Nanobody replacements against an actinomycete metallopeptidase

The target is a metallopeptidase family protein from Actinomycetes.

Target sequence: MAGPRLRRGDEFTHIVGATLDYLKAQWPDELATVRIEVHSMPHVGIATTSLPRWTIFRDRRAIWLYRVPIERLSRLHRNDAWHRRVLIESFVFSAVAELLGTDPWQLAPERFHPH

Starting nanobody, numbered sequentially along the chain: QVQLVESGGGLVQAGGSLRLSCAASGNIANIDSMGWYRQTPGSQRELVATIEAVNGRLAGNTNYVDSVKGRFTISGDNAKNTVYLQMSSLKPEDTAVYYCNLALKPPNSNVLIAYWGQGTQVTVSS

Co-folded model of the target and the binder:
């Protein structure tokens, strides 16, 4: 890895952006207007004890990803750059799949499925 | 670091008016939009109004939730990186904590980064 050293917050946003670029290249018509916003924390009501990792706004074709809850999960697994990247990518795939009403595996490159 | 300083909330009678303001400072290059959201206890934060930046100016498209159209007006002061929400014909259902929102679009990025103020209480008595 020869790039500049990133702060942890900047790395999160970079991984999200790269994953979204990949998905928009695979699904240009479906994802052309989709926006992803990185937020630190969800803004849930006082009675909520579980923190969501994202929120979908279908009417605006927008996804809010919540960095702190996602990074907490990354720290509980393997806290190295590769495992953190894979986890962040998986949340982006899952959130986009939910927006489109599809399964995350349908968003992956078609290495073993015909077009 | 980014700071959002909100002001202008308070208690007002139904039919009255308030003007909220929010000043953004710190590392705020590349503003994409500013806006206002509101939240009541036990609910998710909901959009009230946004204003887009065009060429670094808070003068682009505005968007409003249907329940405030015709009553609320969002505007920007580009020299101060400040957004205003003029609220007129206030109703008890407008009672909420109002939060300033700032979205930045970093250079060479397809992802927005959002920031929030601490909120200002608006209470509309019937």
């Amino acid at each position: 890895m020869a790039g500049p050293r990133l702060r942890r917050g900047d790395e999160f946003t970079h991984i999200v952006g790269a994953t979204l670029d990949y998905l928009k290249a695979q699904w240009p018509d479906e994802l052309a207007t989709v926006r992803i916003e990185v937020h630190s924390m969800p803004h849930v009501g006082i009675a909520t004890t579980s923190l969501p990792r994202w929120t979908i706004f279908r009417d605006r074709r927008a996804i809010w990803l919540y960095r702190v809850p996602i990074e907490r999960l990354s720290r509980l697994h393997r806290n190295d750059a590769w495992h953190r990247r894979v986890l962040i990518e998986s949340f982006v795939f899952s959130a986009v799949a939910e927006l489109l009403g599809t399964d995350p595996w349908q968003l992956a490159p078609e290495r073993f499925h015909p077009h | 670091q980014v700071q959002l300083v909100e002001s202008g909330g308070g208690l007002v009678q139904a039919g009255g008016s308030l003007r909220l303001s929010c000043a953004a400072s710190g590392n705020i290059a590349n503003i994409d939009s500013m806006g206002w959201y509101r939240q009541t206890p036990g609910s998710q934060r909901e959009l009230v109004a946004t204003i887009e930046a065009v060429n670094g100016r808070l003068a682009g498209n505005t968007n409003y939730v249907d329940s405030v159209k015709g009553r609320f007006t969002i505007s920007g002061d580009n020299a101060k990186n400040t957004v205003y929400l003029q609220m007129s014909s206030l109703k008890p259902e407008d009672t909420a904590v109002y939060y300033c929102n700032l979205a930045l679009k970093p250079p060479n990025s397809n992802v927005l980064i959002a920031y929030w103020g601490q909120g200002t209480q608006v209470t509309v008595s019937s």

All structures and binding effects here are computed, not measured, and may be mistaken.

1. What do N110R, L112I and I113T do in the nanobody's CDR3? Together they are expected to reduce affinity sharply, so the starting design remains the baseline. There, Asn110 hydrogen-bonds to the target's Asp21 and Gly17 backbone, Leu112 pairs backbone to backbone with target Ile36 and Val38, and Ile113 rests on target Thr13. The variant has no reliable pose, leaving the cause open.

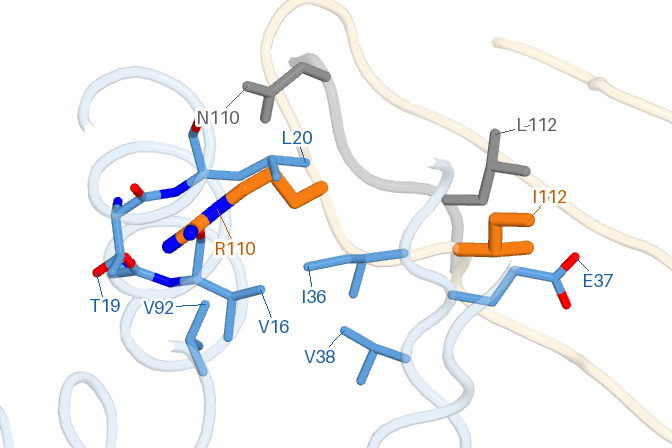
N110R and L112I overlaid on the baseline pose near target Leu20, Ile36 and Glu37, with old side chains gray, new ones orange and target residues blue. Throughout, dashed lines are the polar contacts of just the one model drawn; the description keeps to bonds found in a majority of the models.

2. How do N110V, V111W and L112Y fare? A large drop in affinity is expected, and the baseline stays. The nanobody's Val111 sits between Thr13 and Val16 of a target helix and Ile36 of a target strand. Tryptophan may be too bulky there, though the variant cannot be placed well enough to tell.

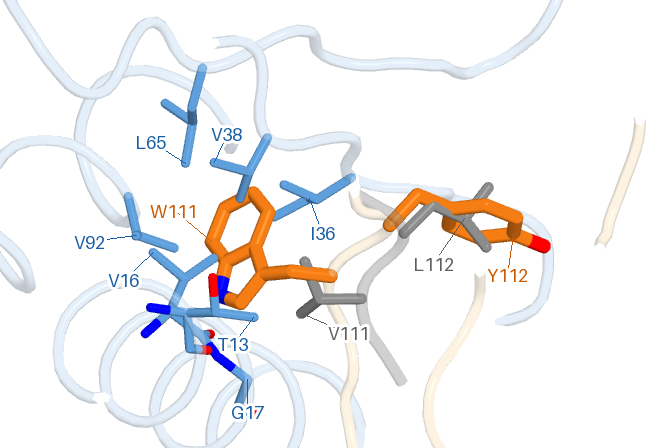
V111W and L112Y on the baseline pose, with target Thr13, Val16 and Ile36.

3. What about V111I with I113D? This pair is expected to reduce affinity greatly and is dropped. Isoleucine adds just one carbon at 111, while aspartate puts a charge where a hydrophobic side chain meets target Thr13. Either might explain the lack of a credible pose.

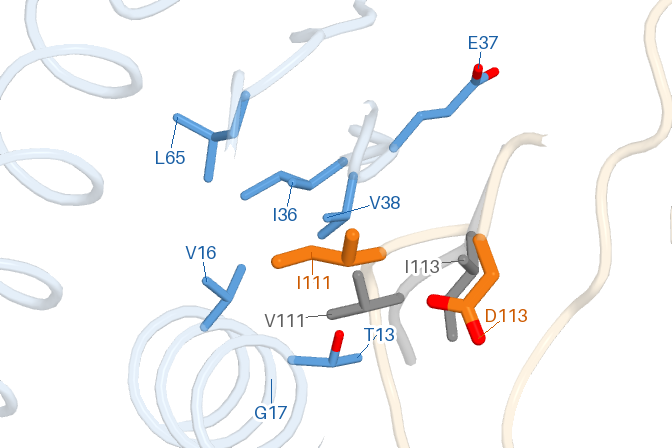
V111I and I113D on the baseline pose, beside target Thr13, Val16 and Val38.

4. What happens with S109L and V111G? Expected affinity falls steeply, and neither is kept. The nanobody's Ser109 has no stable contact to lose, but glycine removes the side chain that Val111 tucks between the target's helix and strand. That is the likelier cause, although no dependable pose confirms it.

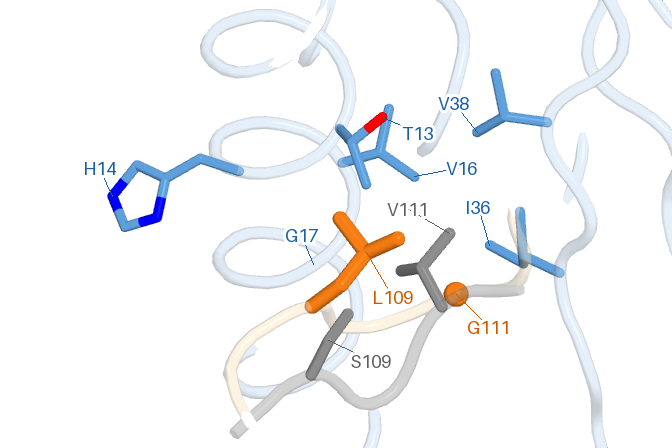
V111G and S109L on the baseline pose, near target Thr13, His14 and Val16.

5. How does the nanobody respond to N110Y, V111L and A114T? They are expected to reduce affinity by a wide margin, leaving the baseline in place. Its Ala114 pairs with the backbone of target Val38 and lies against target His39. All three replacements enlarge interface residues, so crowding is plausible, but the variant's placement is uncertain.

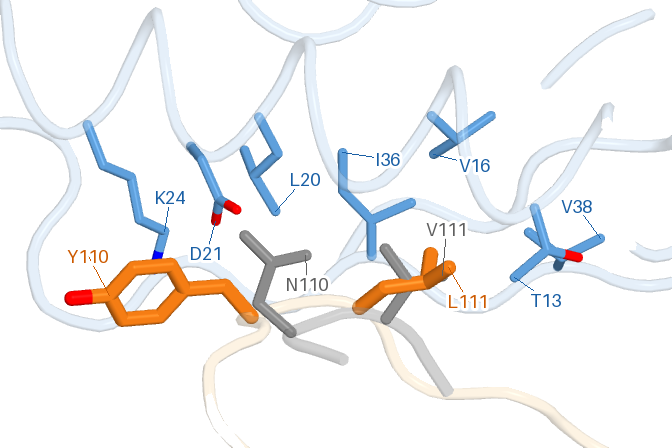
V111L and N110Y with target Val16, Leu20, Asp21 and Lys24.

6. What follows from V111P, L112P and I113V? Affinity is expected to be far lower, and the set is discarded. No convincing pose emerges. Proline lacks a backbone NH, so at 112 it probably disrupts the pairing with target Ile36 and Val38.

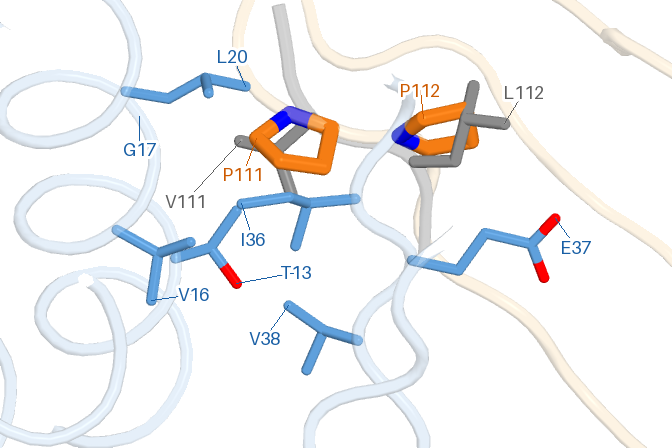
L112P and V111P on the baseline pose, alongside target Ile36, Glu37 and Val38.

7. What do A103L, S109G and L112F bring to CDR3? They are expected to enhance affinity, and this variant becomes the baseline. Leu103 reaches target Glu37, where alanine had no lasting contact. Phe112 keeps the backbone pairing and Glu37 contact while also leaning on target Arg35, and Gly109 makes no consistent contact. Broader coverage of the strand may outweigh two losses: nanobody Tyr37's hydrogen bond to target Arg60, and Val111's contact with target Thr13.

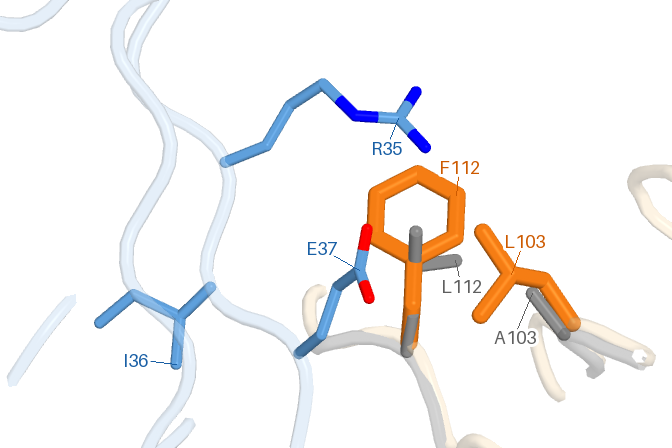
L112F and A103L with target Arg35, Ile36 and Glu37.

8. What if L103S and F112Q come next? The pair is expected to reduce affinity, so Leu103 and Phe112 stay. Ser103 trades packing against target Glu37 for a hydrogen bond, while Gln112 keeps the backbone pairing but loses target Arg35. An exposed hydrogen bond competes with water and may not repay the lost packing.

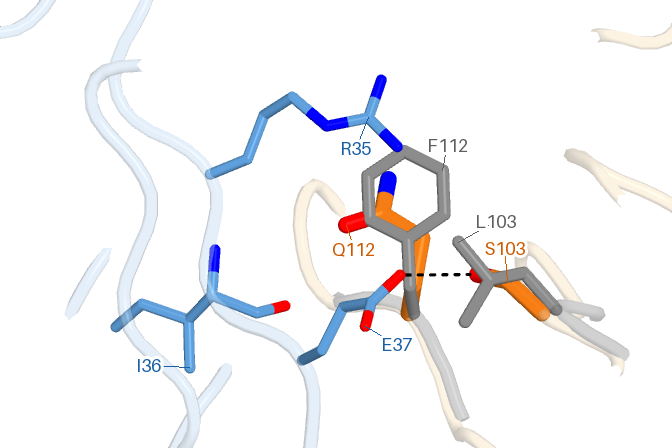
F112Q and L103S beside target Arg35, Ile36 and Glu37.

9. Where do N110R and F112R lead? They are expected to leave affinity about the same, and the baseline holds. Arg110 forms a salt bridge with target Asp21 in place of a hydrogen bond, and nanobody Val111 regains target Thr13. Arg112 keeps the backbone pairing but brings positive charge close to target Arg35. The gains and the repulsion may cancel.

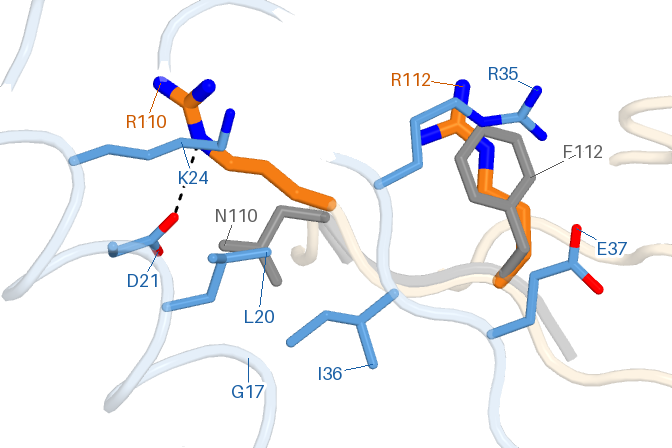
F112R and N110R with target Asp21, Arg35 and Glu37.

10. What is the effect of V111Y and I113Q? A major loss of affinity is expected, so neither carries forward. Baseline Val111 nestles against target Val16 and Ile36, and Ile113 against target Thr13. Larger, more polar side chains may fit these spots poorly, though there is no trustworthy pose to inspect.

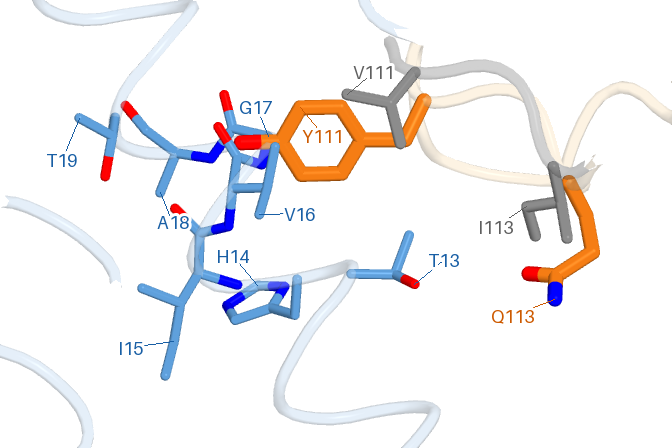
V111Y and I113Q on the baseline pose, by target Thr13, Val16 and Gly17.

11. How does D32R in CDR1 combine with L103I and I113L? The three are expected to reduce affinity severely and are set aside. Nanobody Asp32 only grazes target Arg35, which an arginine could repel. The other replacements shift side-chain branching against target Glu37 and Thr13. With no clear pose, these effects cannot be separated.

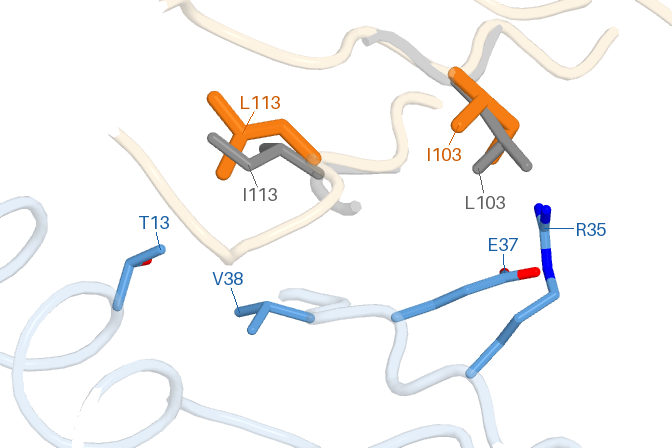
I113L and L103I on the baseline pose, with target Thr13, Arg35 and Glu37.

12. What comes of P106A and N108S in CDR3? This pair is expected to enhance affinity and forms the new baseline. Neither old residue holds a contact, and Ala106 and Ser108 merely brush target Thr13 and Gly17, respectively. Nanobody Asn110, however, gives up target Asp21 and hydrogen-bonds to the backbones of target Val34 and Ile36. Nanobody Asp32 now has a salt bridge with target Arg35. The replacements may act indirectly, letting the loop settle further along the strand.

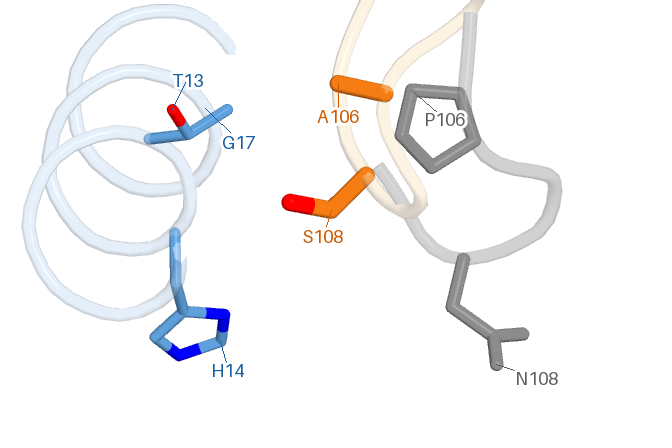
N108S and P106A near target Thr13, His14 and Gly17, with the earlier nanobody overlaid on the new pose.

13. What do D32L, S108A and I113V do? They are expected to reduce affinity drastically, and the baseline is retained. Leucine cannot make Asp32's salt bridge with target Arg35, valine shortens the side chain facing target Thr13, and alanine removes a hydroxyl near target Gly17. The pose is too uncertain to show which matters.

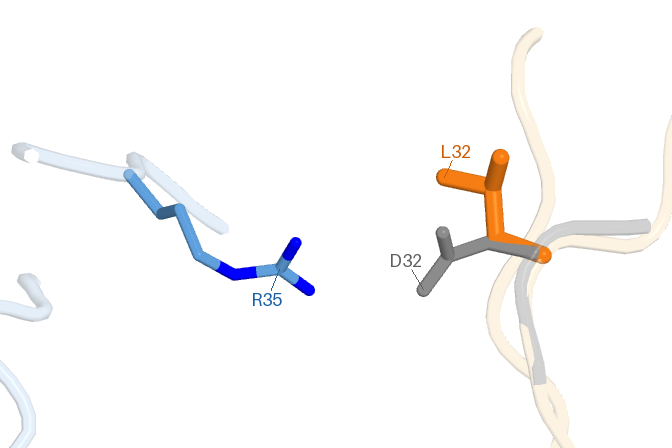
D32L on the baseline pose, next to target Arg35.

14. How do L103Y, G109L and N110Q compare? Lower affinity is expected, so they are not adopted. Tyr103 hydrogen-bonds to target Glu37 and reaches His39, Leu109 meets target His14 and Gly17, and Gln110 hydrogen-bonds to target Lys24. Yet position 110 loses its bonds to the target's Val34 and Ile36 backbones. In the nanobody framework, Tyr37 leaves target Trp64 and Gln39 leaves target His43. The new contacts seem not to repay those lost.

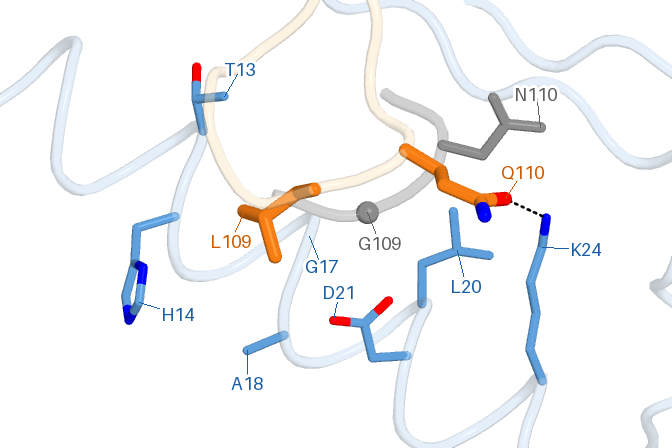
N110Q and G109L with target His14, Gly17 and Lys24.

15. What results from D32M and F112H? They are expected to reduce affinity, and the baseline stands. His112 retains phenylalanine's backbone pairing and contact with target Arg35. Met32 loses the salt bridge to that arginine, and nanobody Asn110 loses its bond to target Val34. The missing charge pair is a plausible cause, but this trial does not isolate it.

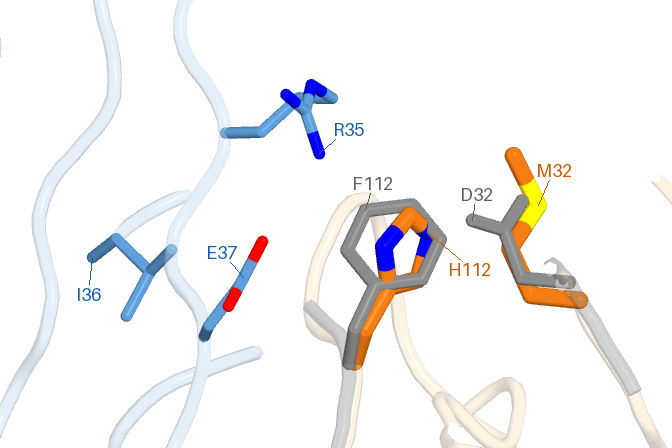
F112H and D32M beside target Arg35, Ile36 and Glu37.

The best design comes from trial 12 and carries A103L, P106A, N108S, S109G and L112F. It has a confidently modelled interface and is expected to bind far more strongly than the starting nanobody.

Final sequence: QVQLVESGGGLVQAGGSLRLSCAASGNIANIDSMGWYRQTPGSQRELVATIEAVNGRLAGNTNYVDSVKGRFTISGDNAKNTVYLQMSSLKPEDTAVYYCNLLLKAPSGNVFIAYWGQGTQVTVSS

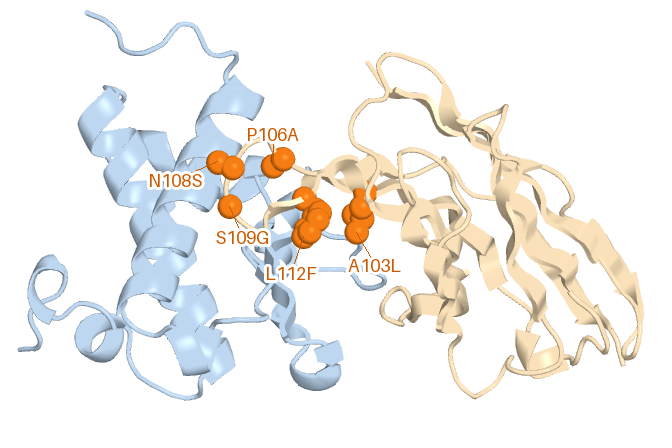
The final complex, with the target pale blue, the nanobody pale orange and side chains that differ from the start shown as orange spheres.

Against this target, the predictions favor a CDR3 that lies along the exposed strand, with nanobody Asn110, Phe112 and Ala114 pairing with the backbones of target Ile36 and Val38. They favor hydrophobic side chains over that strand, Leu103 on target Glu37 and Phe112 on target Arg35, with a negative charge at nanobody position 32 to meet the same arginine. Small residues at 106, 108 and 109 accompany the predicted gains, though none is tested alone. Framework residues Tyr37, Gln39, Arg45 and Trp116, never varied, supply aromatic packing and hydrogen bonds around target His39, His43 and Trp64.

The predictions also favor keeping the compact, branched Val111 and Ile113 against the target helix at Val16 and Thr13. Every trial that changes either loses a reliable pose, although always alongside other replacements. They argue against proline in the paired segment, removing the charge at 32, and adding helix contacts at the expense of the strand.